# Binding the charged loops of a bacterial HD domain protein

The site on this bacterial HD domain-containing protein posed a problem of recognition on a polar surface. It consisted mostly of loops, with acidic and basic side chains scattered among prolines and glycines. Water solvates such a surface well, so a binder has to replace that water with suitably placed charges, hydrogen bonds and nonpolar contacts.

Target sequence: MALYRAMTFTVQDAVRIATQAHDGQLDKAGKPYIGHPVRVMNRVSGDYERMAAVLHDVIEDTPVTAEDLLAQGCPPRVVTAVVALSKEPGEPQADYIARVAADPIAVVVKRADIADNFSPPRFDVLDEATQHRLRGKYGEALRLLDVLARS

Starting binder sequence: MEELYKLIRFFRENRREVYNMRQEEKRRNGKNSKLYSILESILRILGAILAILNEIEEILEEIEEEQ

Predicted structure:
């Protein structure tokens, strides 16, 4: 059973892990937080990209670790991308984006993540000061991704 | 800002420890255990604290960038 499951880890397995890890978390509109990772997953193609997309906040926002993901059968290539996407407290934004830009799966996921953050249901409910700040942050992140990922 | 980063790391570490305790309790006594329920409640509180601290971090980084 466990060996068979480990050999056939699916996007559905990644969704289950992310849903369980984010259980009880709410977004700013009071909706289940899992909606964001699922929407990001639906913006990307490819099984590994979809797995990384739905898992992209699991290490950053939940107690689940890279080791836990590996133990549950998540492909190491996907875990590497999720780790790249997980910002540490106090990490400079430029260093974080450079790490993401070096991982082809992480780049695809990060662009989709920013796109969801700009979506009207998420962005329009924020106050004007937060909107102004995030436009600057996301604009700079996209600019750096364009420059660094072209190589 | 260093004090805020230390505080975030402190609560992340505590959340991980409580999570490990909950998983061990689940393995030994199942999800219907009273101790499991208590640990789950503590995890929700730690999660809420971290959500607030992360928002404070973003606001303070914005203020520093404007200066």

The binder was a 67-residue miniprotein of two helices joined by a loop. All structures and rankings here are predictions, with no affinity measurements behind them. Each design was made from the best one so far, called the parent, and compared with it.

## 1. K31E

The mutation K31E reversed a charge in the binder's loop, where the lysine had no persistent contact with the target. The design ranked higher and became the parent. E31 made no lasting contact either, so the contacts did not explain the gain.

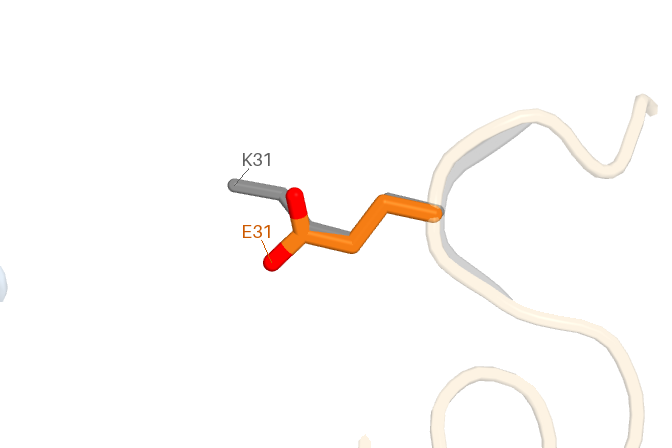
K31E is shown with no target residue near enough to draw; in the close-ups, the old side chain is gray, the new one orange and target residues blue. Dashes in these pictures mark polar contacts in a single prediction; the text counts only contacts that most of the models share.

## 2. R12E

R12, on the binder's first helix, formed a salt bridge with target E88 and lay against P89. With R12E, the modelled interface deteriorated sharply, and the parent was retained. The glutamate only grazed P89 and had no salt bridge. A shorter, negative side chain probably gave up the packing while bringing a like charge toward E88.

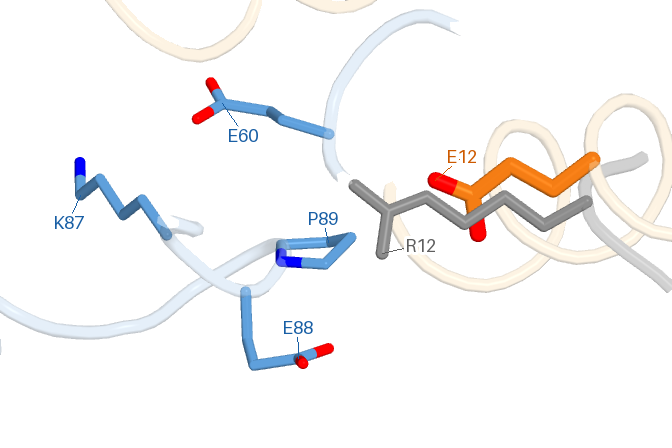
R12E is shown with target E60, K87, E88 and P89.

## 3. N54K

N54K placed a lysine on the second helix, where the asparagine had not consistently touched the target. The modelled interface improved, and the mutation was carried forward. K54 formed salt bridges with target E60 and D61. Its length and positive charge apparently let it engage an acidic patch that the short, neutral amide had left unused.

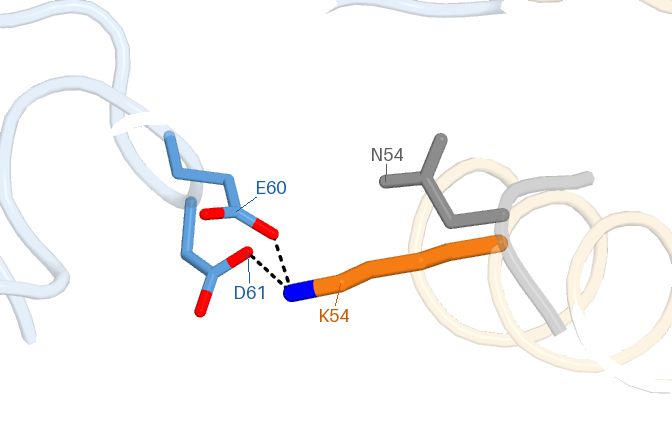
N54K is shown with target E60 and D61.

## 4. R12I, R44Q and E66Q

This design combined R12I, R44Q and E66Q. In the parent, R12 contacted target E88 and P89, while R44 on the second helix paired with D23 and hydrogen-bonded to the backbone of G24. E66 had no regular partner.

The design ranked far lower and was discarded. I12 scarcely reached P89, and neither glutamine held a contact. Binder K54 also traded its salt bridge with target E60 for a hydrogen bond to that residue's backbone. Removing the arginines from their acidic partners was the likely cost, although their shares could not be separated.

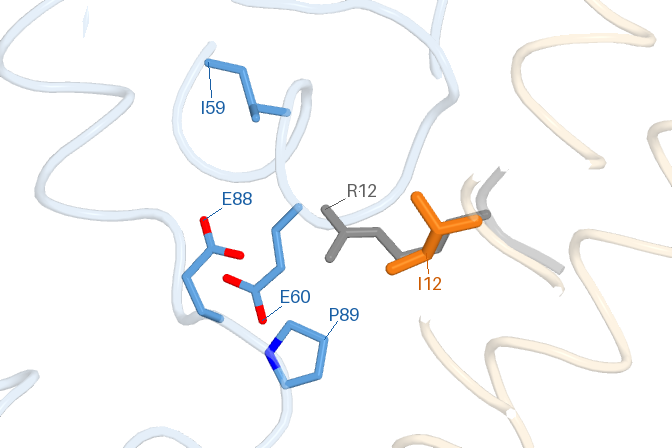
R12I is shown with target I59, E60, E88 and P89.

## 5. Y19G, I59M and E61R

Y19G removed a ring on the first helix that rested on target P63. On the second helix, I59M replaced a side chain that brushed target R133, and E61R reversed a charge paired with target K87.

This combination ranked far below the parent and was dropped. No reliable binding pose emerged, so new contacts could not be assigned. Lost packing, glycine's weak helix propensity and repulsion from K87 were all possible causes.

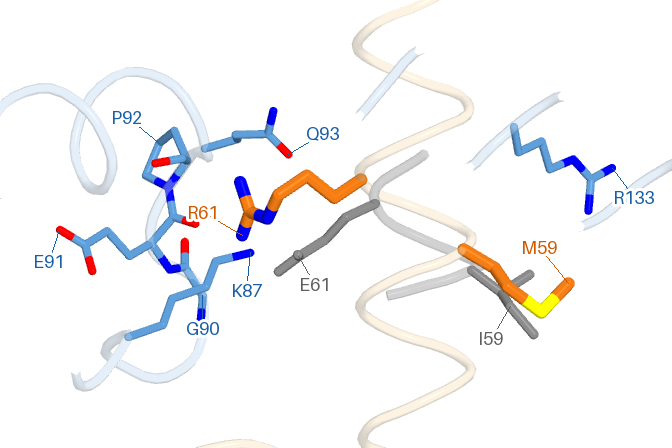
E61R and I59M are shown with target K87, G90, E91, P92, Q93 and R133.

## 6. R12Y, R15N and E57S

The mutations were R12Y, R15N and E57S. Binder R12 had engaged target E88 and P89. R15, a helical turn away, had hydrogen-bonded to the backbone of target D61 and T62 and packed against T62 and P63. E57 on the second helix had hydrogen-bonded to the backbone of target G90.

The modelled interface deteriorated severely, and the parent stood. The binder could not be placed with confidence. Disturbing its hold on both target loops at once may have been too much, but no single mutation could be blamed.

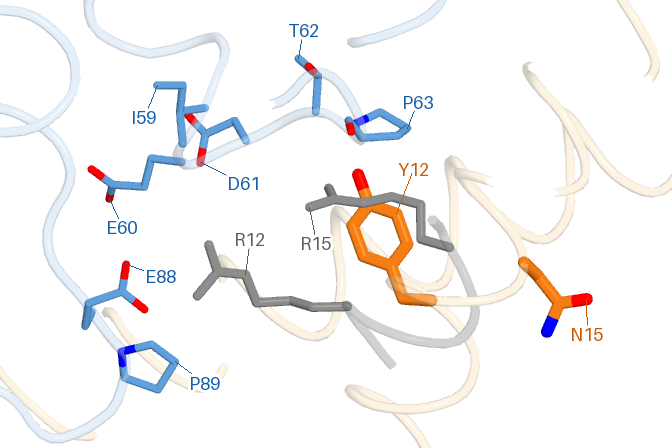
R15N and R12Y, laid onto the parent's pose, are shown with target I59, E60, D61, T62, P63, E88 and P89.

## 7. R16V

R16 on the first helix hydrogen-bonded to the backbone of target P63, lay against T65 and formed a salt bridge with D68. R16V ranked lower and was not kept. The valine made only a glancing contact with P63, presumably because a short hydrocarbon offered neither the reach nor the charged, hydrogen-bonding tip of arginine.

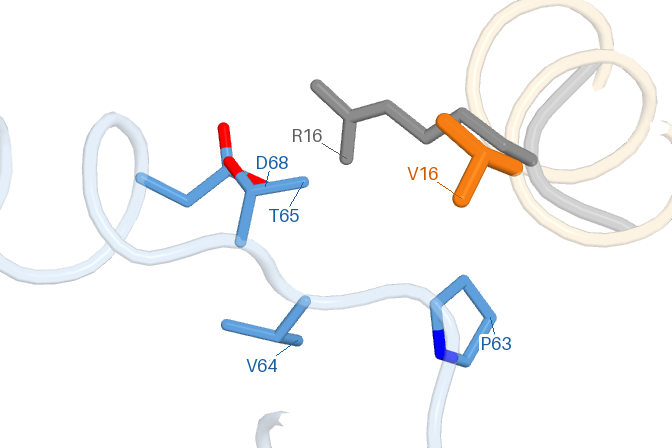
R16V is shown with target P63, V64, T65 and D68.

## 8. Y19T, E55R and E66D

Y19T replaced the ring on target P63, E55R reversed a second-helix charge paired with target K28, and E66D shortened a side chain without a stable partner. The result ranked much lower, and none of these mutations was retained. The pose was too uncertain to read contacts from. Threonine might have covered the proline poorly, and arginine might have repelled K28, but neither effect was isolated.

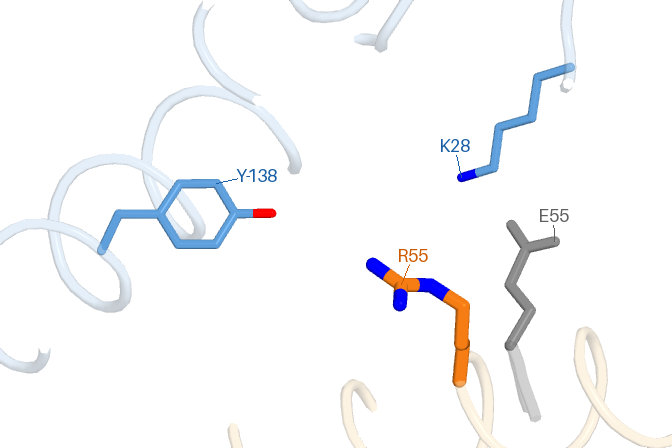
E55R, laid onto the parent's pose, is shown with target K28 and Y138.

## 9. R16Y, E55D and E62D

R16Y changed the arginine that contacted target P63, T65 and D68. On the second helix, E55D shortened the partner of target K28, and E62D shortened a glutamate that both packed and formed a salt bridge with target R133.

A large deterioration of the modelled interface followed, leaving the parent in place. Both aspartates preserved the glutamates' contacts, whereas Y16 kept only the packing on T65. This pointed to position 16, in line with R16V, though the shorter acids could have added to the loss.

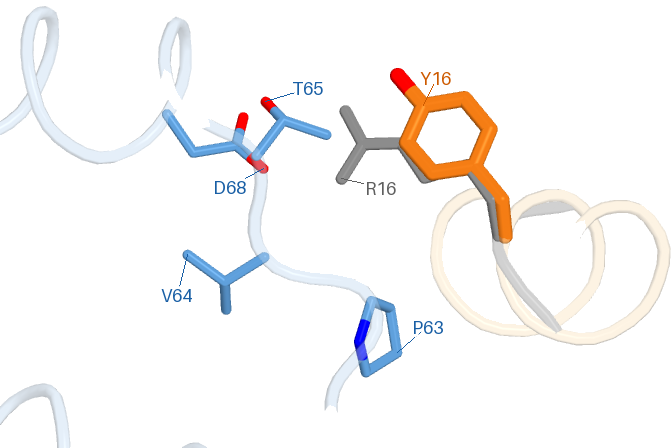
R16Y is shown with target P63, V64, T65 and D68.

## 10. E66D

E66D was next tested alone, near the binder's C-terminus, where the glutamate had no sustained target contact. The ranking was essentially unchanged, and the parent kept E66. The aspartate also lacked a partner, suggesting that the loss in design 8 had come from the other mutations.

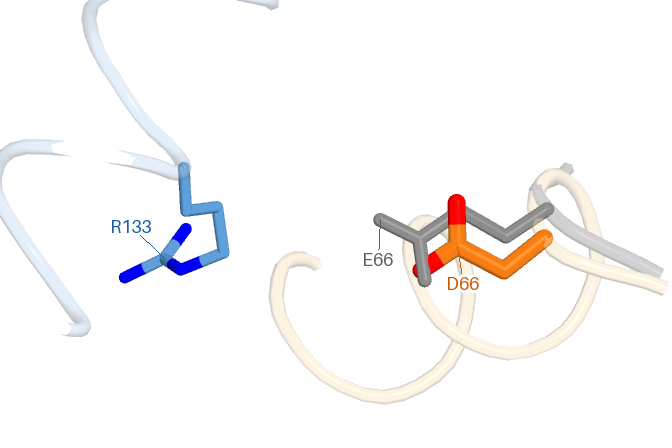
E66D is shown with target R133.

## 11. N20V

N20V exchanged an amide for a small hydrophobic group on the first helix, where the asparagine had no lasting contact with the target. This design ranked higher and became the new parent. V20 also stayed clear of the target. An effect within the binder was possible, but the contacts offered no explanation.

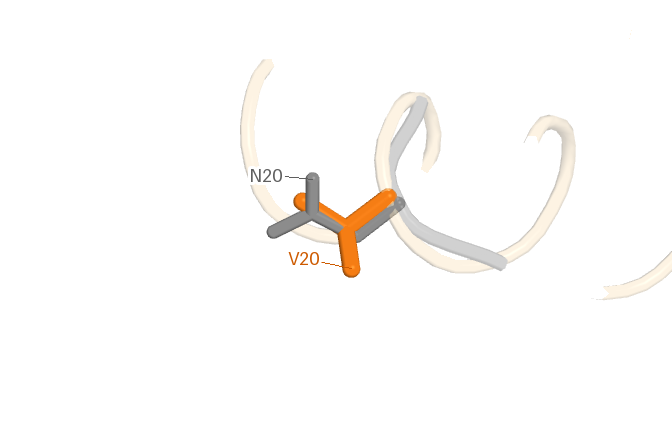
N20V is shown with no target residue near enough to draw.

## 12. E13A

E13A removed a first-helix charge that had no consistent partner on the target. The design ranked about level with the parent and was not adopted. Alanine likewise made no persistent contact. Although it adjoined binder R12, this side chain seemed to contribute little to recognition.

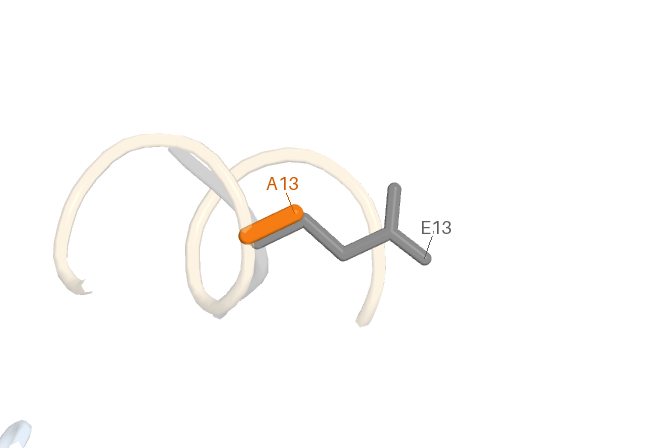
E13A is shown with no target residue near enough to draw.

## 13. R15Q

R15Q put a neutral amide in place of the arginine that hydrogen-bonded to the backbone of target D61 and T62 and packed against T62 and P63. The modelled interface deteriorated, so R15 stayed. Q15 retained only the P63 packing, and binder R12 lost its contact with target P89. Glutamine can donate hydrogen bonds, but it apparently lacked the reach or geometry to do so here.

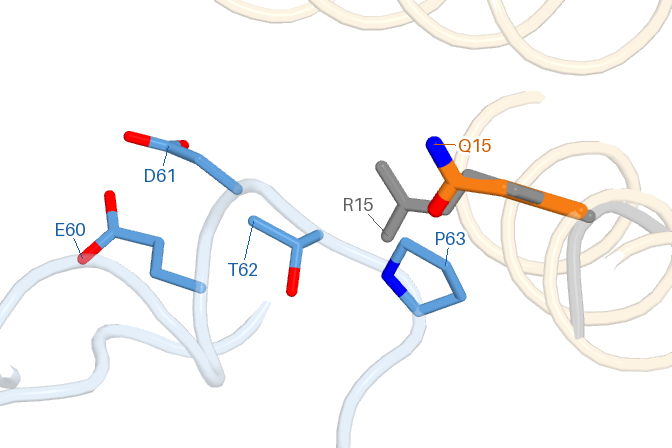
R15Q is shown with target E60, D61, T62 and P63.

## 14. R15M

R15M offered a flexible, nonpolar chain in place of the same arginine, with its contacts along target D61, T62 and P63. It ranked below the parent and was set aside. M15 packed against P63 without hydrogen bonds. Binder Y19 gained a contact with target V64, but R12 again lost P89. Together, the glutamine and methionine variants suggested that packing on P63 could not substitute for the guanidinium group's hold on the backbone.

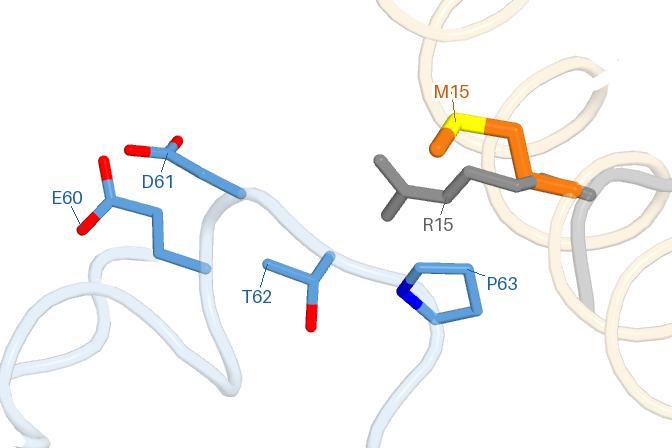
R15M is shown with target E60, D61, T62 and P63.

## 15. R9V, E55D and E57P

R9V replaced a first-helix arginine hydrogen-bonded to the backbone of target P89. It came with E55D, at the partner of target K28, and E57P, at the residue hydrogen-bonded to the backbone of G90.

The design ranked lower and was not carried forward. V9 packed against P89 and D55 still paired with K28, but P57 had no stable contact. Elsewhere, binder K54 switched from a salt bridge to a backbone hydrogen bond with target E60, and binder E61 lost target K87. Binder E58 gained packing on target R133, and binder E62 a hydrogen bond to target T130. These shifts were consistent with proline distorting the second helix, though the lost backbone hydrogen bonds could also have mattered.

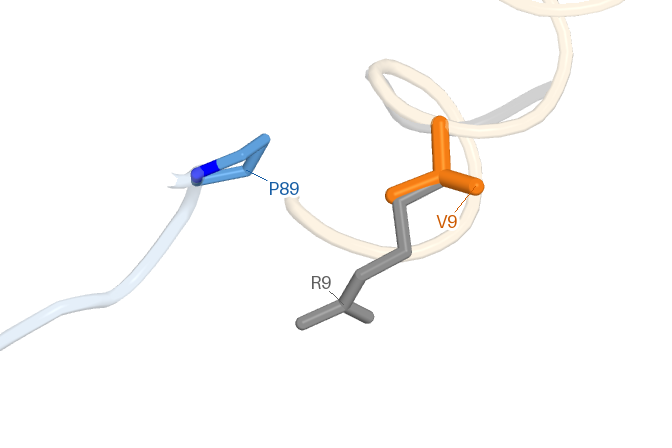
R9V is shown with target P89.

## 16. Y19K

Y19K changed only the tyrosine resting on target P63. The modelled interface deteriorated drastically, and the parent was kept. No dependable pose remained. Aromatic rings stack well against proline, and a flexible lysine probably could not supply that broad face. Glycine and threonine also lacked it, which might account for part of the losses in designs 5 and 8.

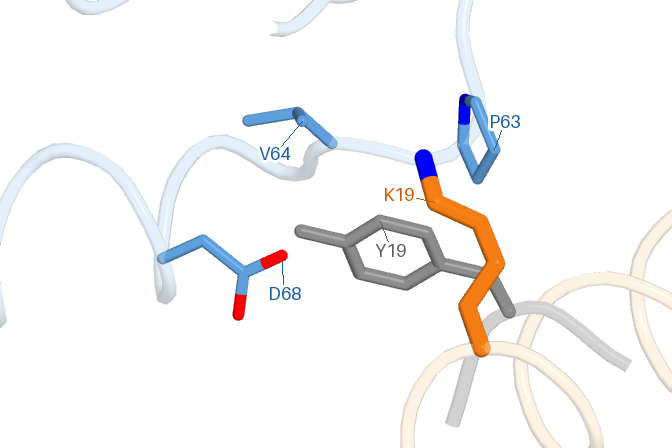
Y19K, laid onto the parent's pose, is shown with target P63, V64 and D68.

## 17. K26A, E55D and E62Y

K26A trimmed a first-helix lysine with no regular target contact, and E55D shortened the partner of target K28. E62Y replaced the glutamate that packed and formed a salt bridge with target R133.

The design ranked higher, and all three mutations were kept. A26 stayed out of contact, D55 maintained the K28 salt bridge, and Y62 lay against R133 without a salt bridge. An aromatic face can interact favorably with arginine, which may have offset the lost ion pair, but the gain could not be assigned to any one mutation.

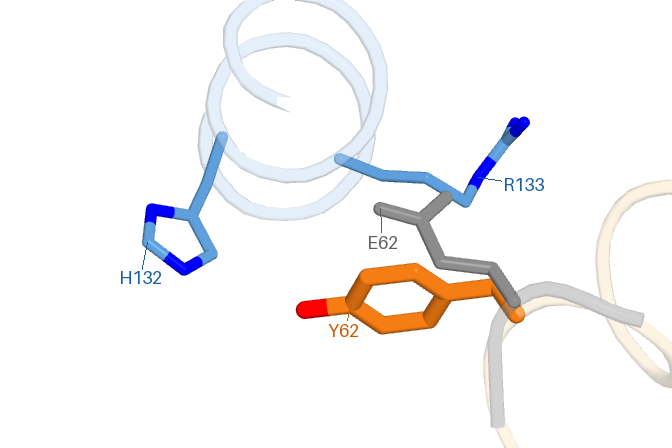
E62Y is shown with target H132 and R133.

## What the predictions favored

Design 17 was the best overall, carrying N20V, K26A, K31E, N54K, E55D and E62Y. It ranked far higher than the starting binder, and its interface was predicted with confidence.

Final binder sequence: MEELYKLIRFFRENRREVYVMRQEEARRNGENSKLYSILESILRILGAILAILKDIEEILEYIEEEQ

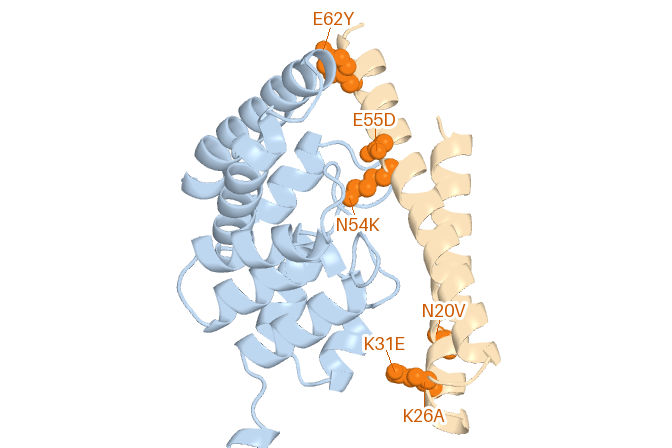
The whole final complex is shown with the target pale blue, the binder pale orange and side chains that differ from the start as orange spheres.

On the binder's first helix, the predictions favored long, positive hydrogen-bond donors: R12 at target E88 and P89, R15 at the backbone of target D61 and T62, and R16 at target P63 and D68. Beside them, they favored the aromatic Y19 against P63. Binder Y5 and I8 also packed against target P89, though neither was varied.

On the second helix, they favored a lysine at position 54, facing target E60 and D61. The best design also kept R44 at target D23, an acid at position 55 for K28, E57 at the G90 backbone and E58 at R133 and K137, and it accommodated Y62 against R133. None of these was tested alone.

Above all, the predictions argued against reversing the charge at binder position 12, shortening or neutralizing the arginines at 15 and 16, and removing the ring at 19. More tentatively, they disfavored proline within the second helix and positive residues facing target K28 or K87.